User: I'd like to learn what makes a nanobody better against one target, a DUF721 domain-containing protein from an unclassified member of the Ignavibacteriota. The sequence here may be only one domain of it.

Target sequence: MALDREPQDINSLFDSMPNKFNLAEKRIIVDLRNNIKEIISESFSKSVVIYDLKNGKLILKVSNPVWKTEIQLRKEQIVEKFNAYLGANIIKNIVLH

Starting nanobody: QVQLVESGGGSVQPGESLRLSCQASGRLSSLVSVAWYRQAPGKQRELVARIGLREITEYGDSAWGRFTISRDNTRNTVYLQMTSLNVEDTAVYYCNGQSLSNSIYEGPQNYWGRGTQVTVSS

Predicted structure:
């Protein structure tokens, strides 16, 4: 059973979307999954899975240890790339699993 | 390379409206986001509004509720509709576009227009 997590920051969420934050996050995750190779290279995208987006935290699963290291070295740049793709500063940080 | 050209600036009185246009030389759809920034004399450049390909929008604090950004890919143009202008909105307004390479070694690439002056005075 998945217990409820800490509530999202409602004020920040409403600032970043017009009406339907929870629906917007799910659309964002699907959109990122479908277009991840436009944001990072195709070779990286084969080893990187977008697991979740919650309260600005983008959770990635990275199966290749070398790539996990490369992403960790460049987290802020990759956040900028995802946010540029989205057109808004929705993502605040990246967490790697 | 993408060139961005702003237009629609000018002088208006407080309470009036203006619409700024930012036209791209290439396909607007090649930019993942387009934004308006402004810079008043002696102040730092600040975000006014941003719009992405999925039409997610972000507004700066000074613009929220008064300004609307919109995107017309068939005209290769992004608009900023400004209403209820006041003297504090006087600034040069710059169009910014971002593109992505698919390399993790490169961040977003930025393209800037030359700016258009907006002056609000009685």
């Amino acid at each position: 059973m998945a217990l409820d997590r800490e509530p999202q920051d409602i004020n920040s969420l409403f600032d970043s979307m017009p009406n339907k934050f929870n629906l917007a996050e799910k659309r964002i995750i699907v959109d990122l999954r479908n277009n991840i190779k436009e944001i990072i290279s195709e070779s990286f995208s084969k080893s990187v899975v977008i697991y979740d987006l919650k309260n600005g935290k983008l959770i990635l699963k990275v199966s290749n240890p070398v790539w996990k290291t490369e992403i960790q070295l460049r987290k802020e740049q990759i956040v900028e790339k995802f946010n540029a793709y989205l057109g808004a500063n929705i993502i605040k940080n990246i967490v790697l699993h | 390379q993408v060139q961005l050209v702003e237009s629609g600036g000018g002088s208006v009185q407080p309470g009036e409206s203006l619409r700024l246009s930012c036209q791209a030389s290439g396909r607007l759809s090649s930019l993942v986001s387009v934004a308006w920034y402004r810079q008043a004399p002696g102040k730092q450049r600040e975000l006014v509004a941003r719009i992405g390909l999925r039409e997610i929008t972000e507004y700066g604090d000074s613009a929220w509720g008064r300004f609307t950004i919109s995107r017309d890919n068939t005209r290769n143009t992004v608009y900023l509709q400004m209403t209820s202008l006041n003297v504090e909105d006087t600034a040069v307004y710059y169009c910014n576009g971002q593109s992505l390479s698919n390399s993790i070694y490169e961040g977003p690439q930025n393209y800037w227009g030359r700016g258009t002056q907006v002056t609000v005075s009685s």

How does the starting design sit?

Advisor: Residues are numbered sequentially along each chain, not by an antibody scheme. Structures and effects on binding alike are computed, read from a structure prediction model's scoring of the interface; nothing here is measured.

In the predicted complex, the binder's CDR2 and CDR3 do most of the work, with Val32 of CDR1 resting on the target's Ala84 and Tyr85. In CDR2, binder Arg54 forms a salt bridge with target Asp31 and a hydrogen bond with target Tyr85, Ile56 reaches target Leu86 and Ile90, and Glu58 lies by target Ala88 and Asn89. In CDR3, binder Ile104 sits against target Ile40 and Phe44, Pro108 covers target Glu80, Lys81 and Ala84, and several backbone hydrogen bonds reach target Lys81.

User: The first candidate carries Arg54Pro/Glu55Gly, both in CDR2. That gives up the salt bridge. What happens?

Advisor: It is superior by the score and becomes the best design so far. Arg54's salt bridge and hydrogen bond go, but Pro54 touches target Asp31, Tyr85 and Leu86. Glu55 had no lasting partner, and Gly55 only grazes target Gln8. Nearby, the Ser33 side chain now hydrogen-bonds to the backbone of target Ala84, and Leu53 pairs backbone to backbone with target Tyr85. A small nonpolar side chain may suit Tyr85 and Leu86 better than a long charged one, though the two edits came together and neither can be credited alone.

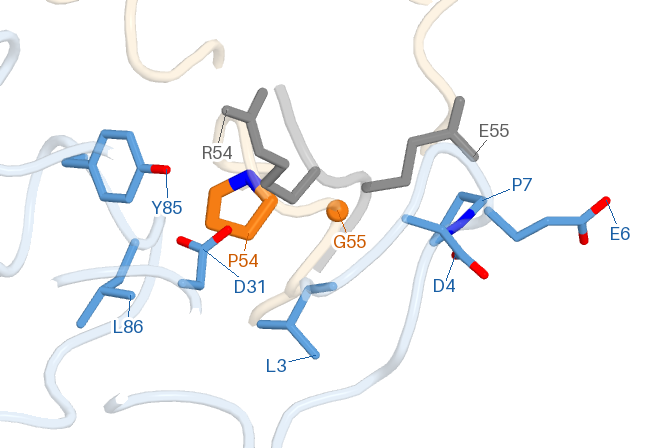
Arg54Pro/Glu55Gly beside target Leu3, Asp4, Glu6, Pro7, Asp31, Tyr85 and Leu86, with the old side chains gray, the new ones orange and the target's residues blue. The close-ups each come from a single predicted structure, whose polar contacts are dashed; a bond that most other predictions lack is treated as absent in the text.

User: Gly55 has no side chain to offer. Would Gly55Ile, adding a greasy one, change the ranking?

Advisor: It ranks far lower, so the best design so far is unchanged. Ile55 finds no lasting target contact, and two CDR3 contacts disappear: Asn102 with target Ser41 and Ile104 with target Glu70. The likely problem is size: there seems to be little room for a bulky side chain here.

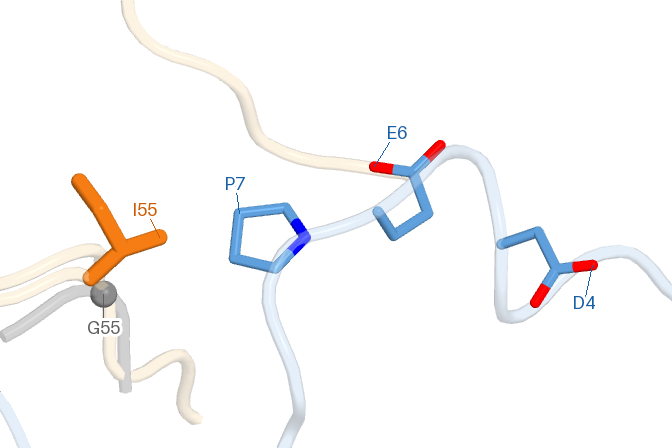
Gly55Ile beside target Asp4, Glu6 and Pro7.

User: Turning to CDR3, Ile104 sits among the target's Ile40, Phe44, Glu70 and Ile78. What does Ile104Phe do?

Advisor: It ranks about level, and the design without it is kept. Phe104 holds on to Phe44, Glu70 and Ile78 and adds target Ile71 and Arg74, but loses Ile40 and the backbone hydrogen bond to target Gln77. Both side chains are large and nonpolar, which probably explains why they are interchangeable.

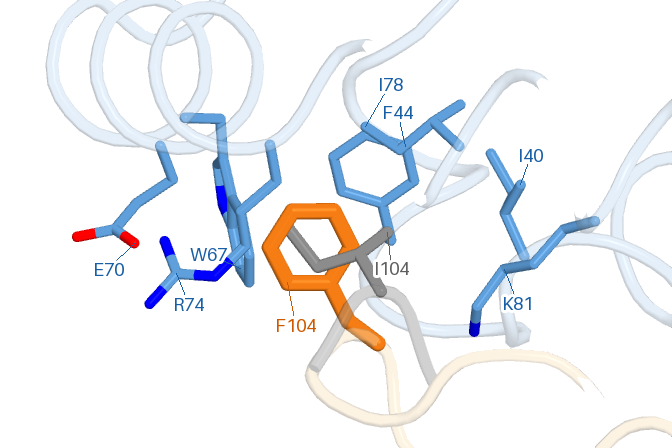
Ile104Phe beside target Ile40, Phe44, Trp67, Glu70, Arg74, Ile78 and Lys81.

User: Now a double candidate with two acids in CDR2, Arg50Asp/Gly55Asp. Arg50 lies against target Gly87. How does it fare?

Advisor: It is far inferior by the score, and the best design so far stands. The model cannot place this complex reliably, so no new contacts can be read from it. Gly55Ile already showed that a side chain at position 55 can be costly, so Gly55Asp may contribute, but the share belonging to Arg50Asp is unknown.

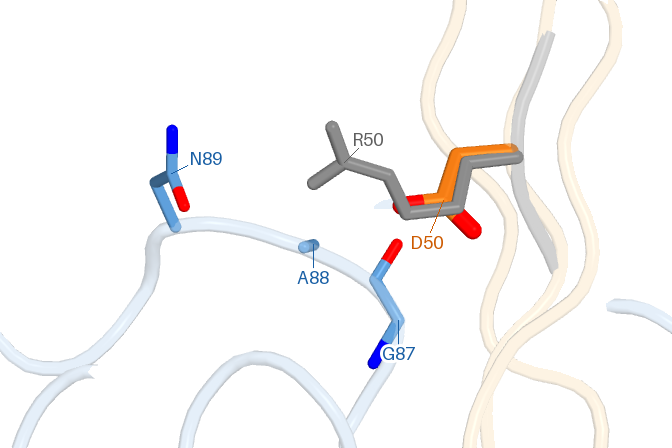
Arg50Asp, laid onto the earlier design's pose, beside target Gly87, Ala88 and Asn89.

User: Thr57 in CDR2 hydrogen-bonds through its side chain to the backbone of target Gln8 and Asp9. The next candidate has Thr57Asn/Ser101Lys, the second edit being in CDR3 near target Lys81. Better or worse?

Advisor: It ranks lower, so neither edit is carried forward. Asn57 loses those side-chain bonds and also the backbone pairing with target Gln8 and Ile10. Lys101 makes a backbone hydrogen bond to target Lys81, and Glu58 regains one to the backbone of Asn89, yet these do not make up the difference. The larger Asn may fit less well than Thr, but the pair leaves the blame undivided.

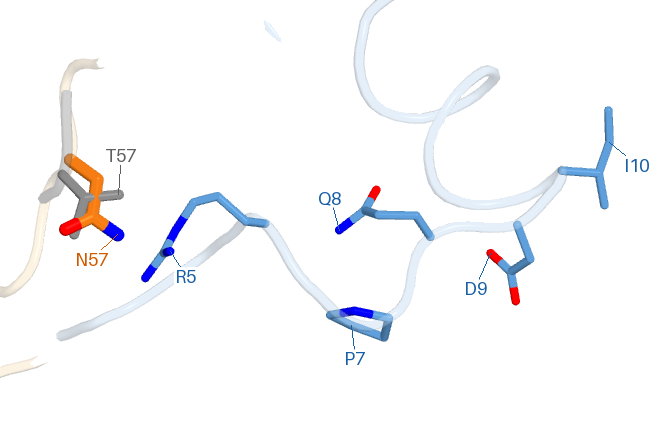
Thr57Asn beside target Arg5, Pro7, Gln8, Asp9 and Ile10.

User: What about Leu53Lys/Asn102Glu? Leu53 rests on target Tyr85, and Asn102 on target Ser41.

Advisor: This one is superior by the score and is the new best design so far. Lys53 keeps Leu53's packing and backbone pairing with Tyr85 and adds a salt bridge with target Glu38. Glu102 keeps a backbone hydrogen bond to Ser41 but not the packing, and Ile104 loses its backbone bond to Gln77. The new pairing of opposite charges is a plausible reason for the gain, though Asn102Glu was never tested apart from it.

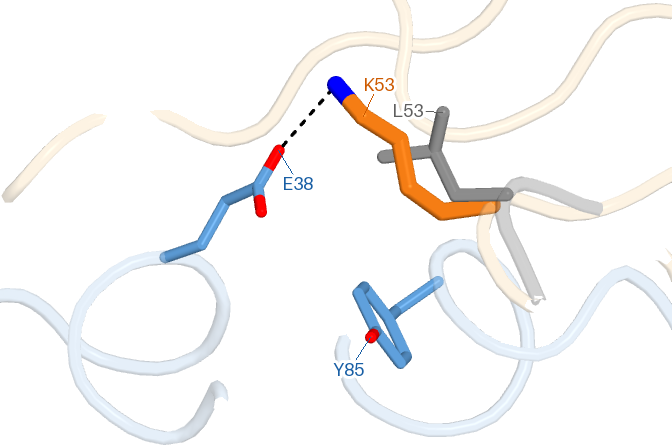
Leu53Lys beside target Glu38 and Tyr85.

User: Back to position 54. Pro54Val swaps one small nonpolar residue for another. Does it matter?

Advisor: It does: the candidate ranks lower and Pro54 stays. Val54 still touches target Asp31 and Tyr85 but not Leu86. The neighbors loosen too, as Ile51 and Thr57 leave target Pro7, and Gly55 loses its backbone pairing with target Gln8. Being nonpolar is evidently not enough at this position; the lost contacts are consistent with the lower rank.

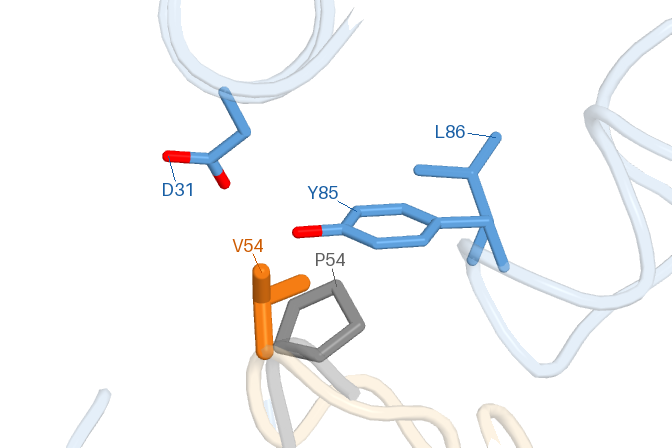
Pro54Val beside target Asp31, Tyr85 and Leu86.

User: Gly107 in CDR3 only brushes target Gln77 and Lys81. Could Gly107Leu make more of it?

Advisor: By the score it is neither superior nor inferior, so Gly107 remains. Leu107 packs against target Gln77 and Glu80, but Tyr105 loses its backbone hydrogen bond to Gln77. The added contact may simply be offset by the lost one.

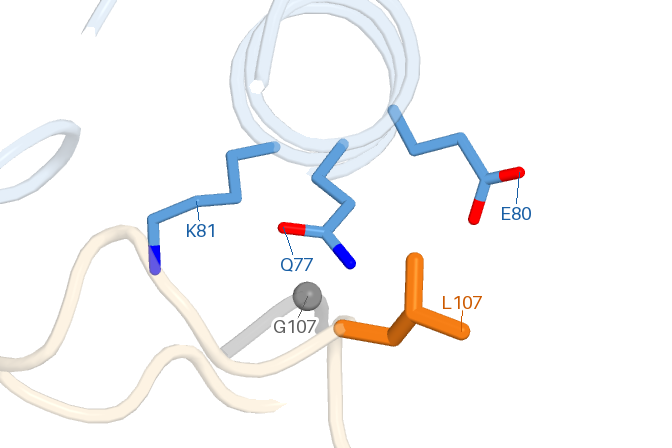
Gly107Leu beside target Gln77, Glu80 and Lys81.

User: And a polar choice at the same place, Gly107Asn?

Advisor: Again the ranking hardly moves, and the best design so far is kept. Asn107 gains a hydrogen bond to target Gln77, with no predicted benefit. The contacts don't show why the extra bond counts for so little.

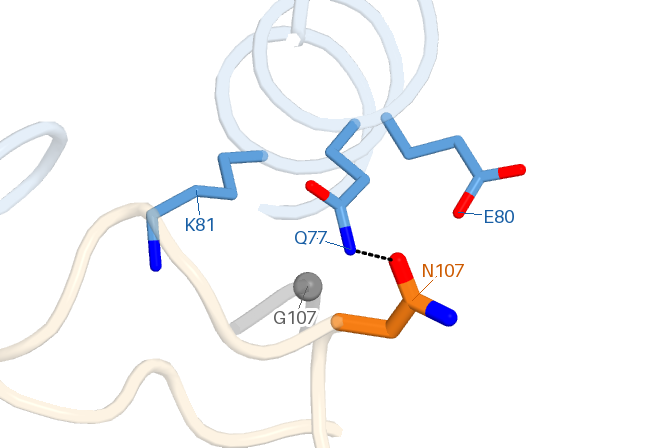
Gly107Asn beside target Gln77, Glu80 and Lys81.

User: Next is Pro54Asn/Ile104Tyr, which puts polar groups into both loops. Where does it land?

Advisor: Far lower, so it is set aside. Asn54 hydrogen-bonds to target Asp31 but gives up Tyr85 and Leu86. Tyr104 touches target Phe44, Trp67 and Glu70, with a hydrogen bond to Glu70, but leaves Ile40. Ile56 also loses Ile90. New polar contacts apparently don't repay the lost nonpolar ones, though the two edits can't be separated.

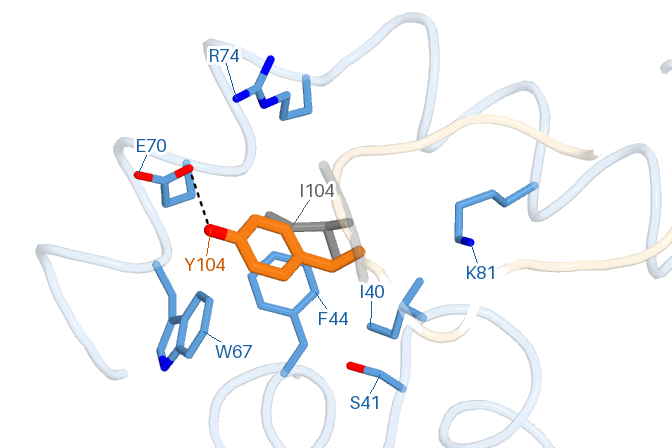
Ile104Tyr beside target Ile40, Ser41, Phe44, Trp67, Glu70, Arg74 and Lys81.

User: Then Pro54Glu/Gly55Ser, with an acid near target Asp31 and a small side chain next door?

Advisor: That candidate is far inferior by the score, and the best design so far holds. Glu54 brings a negative charge close to Asp31, also negative, and loses Leu86. Ser55 has no lasting contact where Gly55 paired with the backbone of Gln8. Charge repulsion is a likely contributor, but the result belongs to the pair.

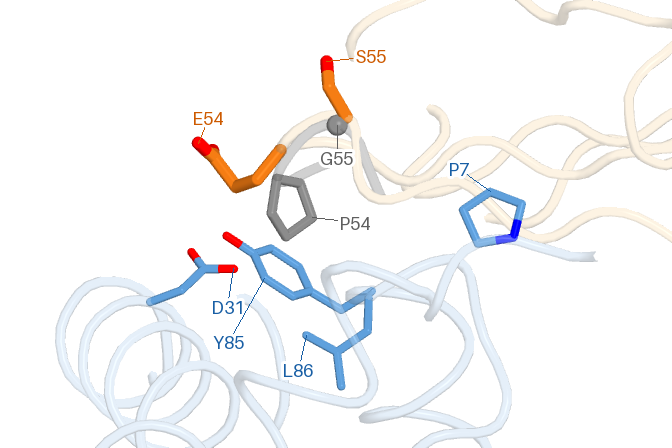
Pro54Glu/Gly55Ser beside target Pro7, Asp31, Tyr85 and Leu86.

User: Glu58 lies against target Ala88. Glu58Asp keeps the charge and shortens the side chain. Any effect?

Advisor: It ranks higher and becomes the best design so far. Asp58 keeps Ala88 and adds contact with target Ile10. The shorter acid may simply fit more closely here, though so small a change in contacts doesn't fully account for the gain.

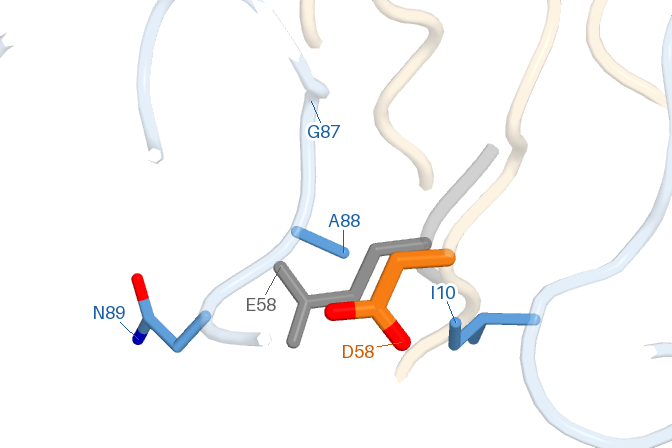
Glu58Asp beside target Ile10, Gly87, Ala88 and Asn89.

User: On that background, what does Ile104Phe/Pro108Val do?

Advisor: Its rank is about the same, so neither edit is adopted. Phe104 swaps Ile40 for target Glu70, Ile71, Arg74 and Ile78, and its backbone now bonds to Lys81, while Ser101 loses its own bond there. Val108 covers the same Glu80, Lys81 and Ala84 as Pro108 did. Similar nonpolar character at both positions probably explains the tie.

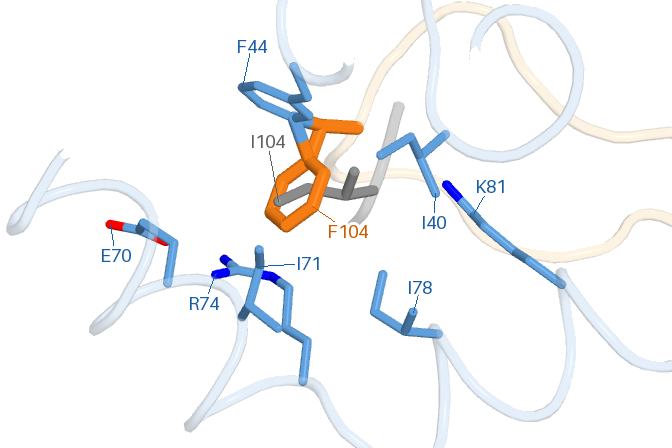
Ile104Phe beside target Ile40, Phe44, Glu70, Ile71, Arg74, Ile78 and Lys81.

User: Pro54 now touches target Leu3, Asp31, Tyr85 and Leu86 and pairs with the backbone of Arg5. How does Pro54His compare?

Advisor: It ranks far lower, and Pro54 is retained. His54 hydrogen-bonds to target Asp4 and Tyr85, but its other contacts with Leu3, Asp31, Leu86 and Arg5 vanish. Lys53 also lets go of Tyr85, and Ile56 of target Ile28. The larger, polar ring seems a poor match for a spot where proline meets nonpolar neighbors.

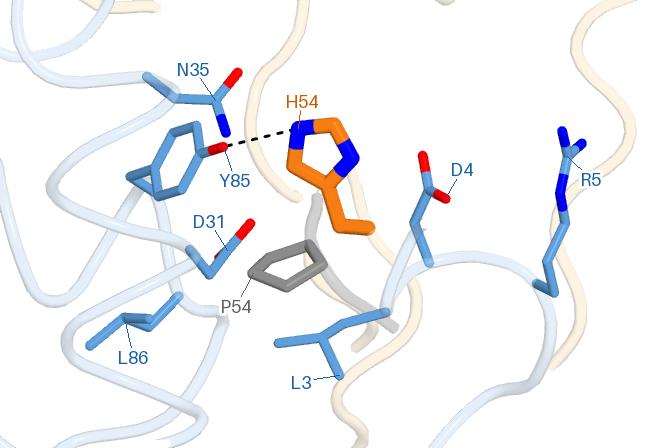
Pro54His beside target Leu3, Asp4, Arg5, Asp31, Asn35, Tyr85 and Leu86.

User: And Ile104Phe by itself on this same background?

Advisor: Level once more, so Ile104 stays. Phe104 keeps Ile40 and Phe44 and adds Ile71, Arg74 and Ile78, and the backbone bond to Lys81 again passes from Ser101 to residue 104. More contact brings no predicted gain, perhaps because isoleucine already meets the need for a large nonpolar group.

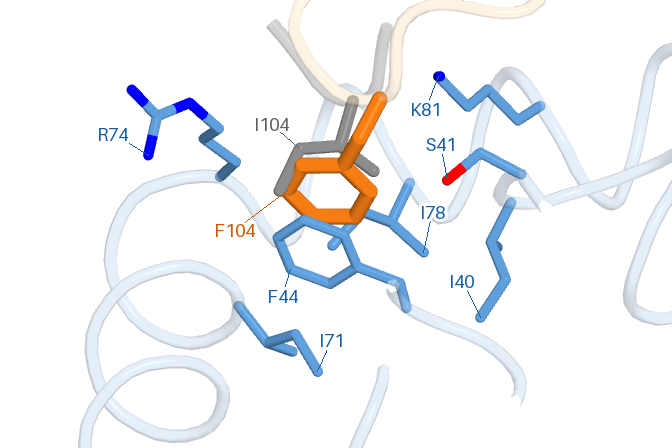
Ile104Phe beside target Ile40, Ser41, Phe44, Ile71, Arg74, Ile78 and Lys81.

User: What of Arg50Thr/Thr57Val in CDR2?

Advisor: It is inferior by the score and is not carried forward. Thr50 still rests on Gly87. Val57 keeps the backbone pairing with Gln8 and Ile10 but loses the side-chain hydrogen bonds to the backbone of Gln8 and Asp9, along with contact to Pro7. Valine's side chain cannot hydrogen-bond, which probably hurts, though Arg50Thr may also play a part.

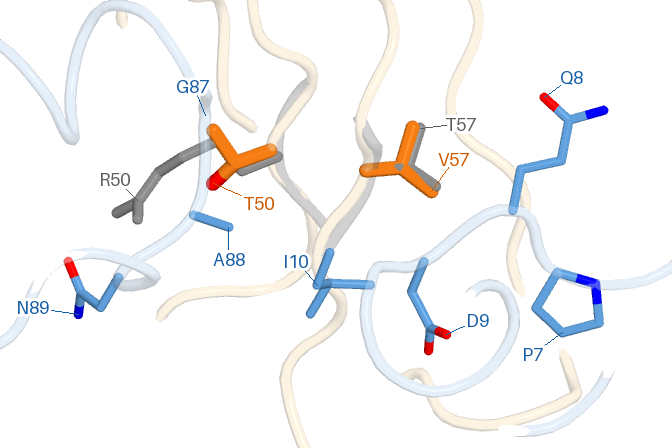
Thr57Val/Arg50Thr beside target Pro7, Gln8, Asp9, Ile10, Gly87, Ala88 and Asn89.

User: Then Thr57Asn/Tyr105Leu, where Tyr105 packs against target Arg74?

Advisor: This candidate ranks lower too, leaving the best design so far in place. Asn57 merely grazes Asp9, losing Thr57's bonds to Gln8, Asp9 and Ile10. Leu105 still packs on Arg74 but loses the backbone bond to Gln77. Those losses plausibly explain the drop, without showing which edit matters more.

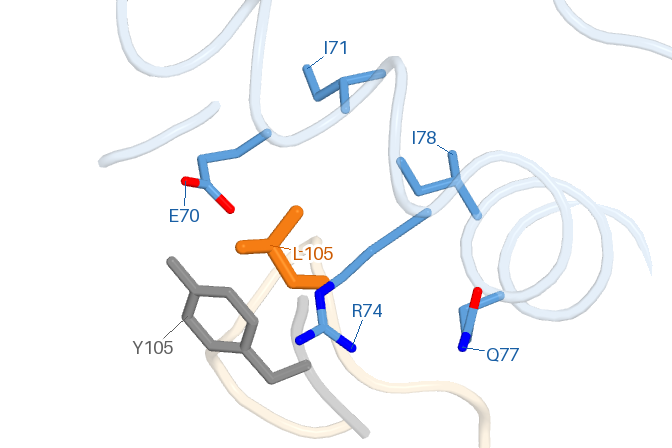
Tyr105Leu beside target Glu70, Ile71, Arg74, Gln77 and Ile78.

User: So which design comes out on top, and what does this target want?

Advisor: The overall best is the starting nanobody with Leu53Lys, Arg54Pro, Glu55Gly, Glu58Asp and Asn102Glu. It ranks far higher than the start, with a confidently predicted interface, though whether it really binds is unknown.

Final design: QVQLVESGGGSVQPGESLRLSCQASGRLSSLVSVAWYRQAPGKQRELVARIGKPGITDYGDSAWGRFTISRDNTRNTVYLQMTSLNVEDTAVYYCNGQSLSESIYEGPQNYWGRGTQVTVSS

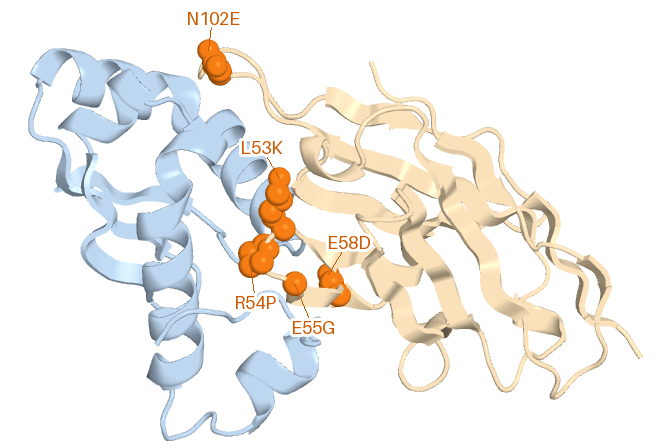
The whole final complex, with the target pale blue, the binder pale orange and the side chains that differ from the start as orange spheres.

User: What should I carry into my next design?

Advisor: The predictions favor a CDR2 that lies close to the target's Leu3 to Ile10 stretch, Asp31 and the Tyr85 to Ala88 region. Proline is the preferred residue at 54: Val, Asn, Glu and His all rank lower there, and each loses Leu86, although Asn and Glu came with other edits. Keep 55 as glycine, since Ile alone is far inferior and Asp and Ser appear only in poor pairs. Thr57 looks valuable for its side-chain hydrogen bonds to the target's backbone, but every test of it was a joint one.

A positive charge at 53 can meet target Glu38, with its benefit still tied to Glu102, and a short acid at 58 is favored over a longer one. In CDR3, position 104 wants a large nonpolar side chain to sit by Phe44, and Ile and Phe serve equally; Tyr remains unresolved because it came with Pro54Asn. Position 107 tolerates Gly, Leu or Asn, so it offers little leverage. Above all, avoid bulk at 55 and negative charge beside Asp31, and don't assume that one more contact or hydrogen bond means stronger predicted binding.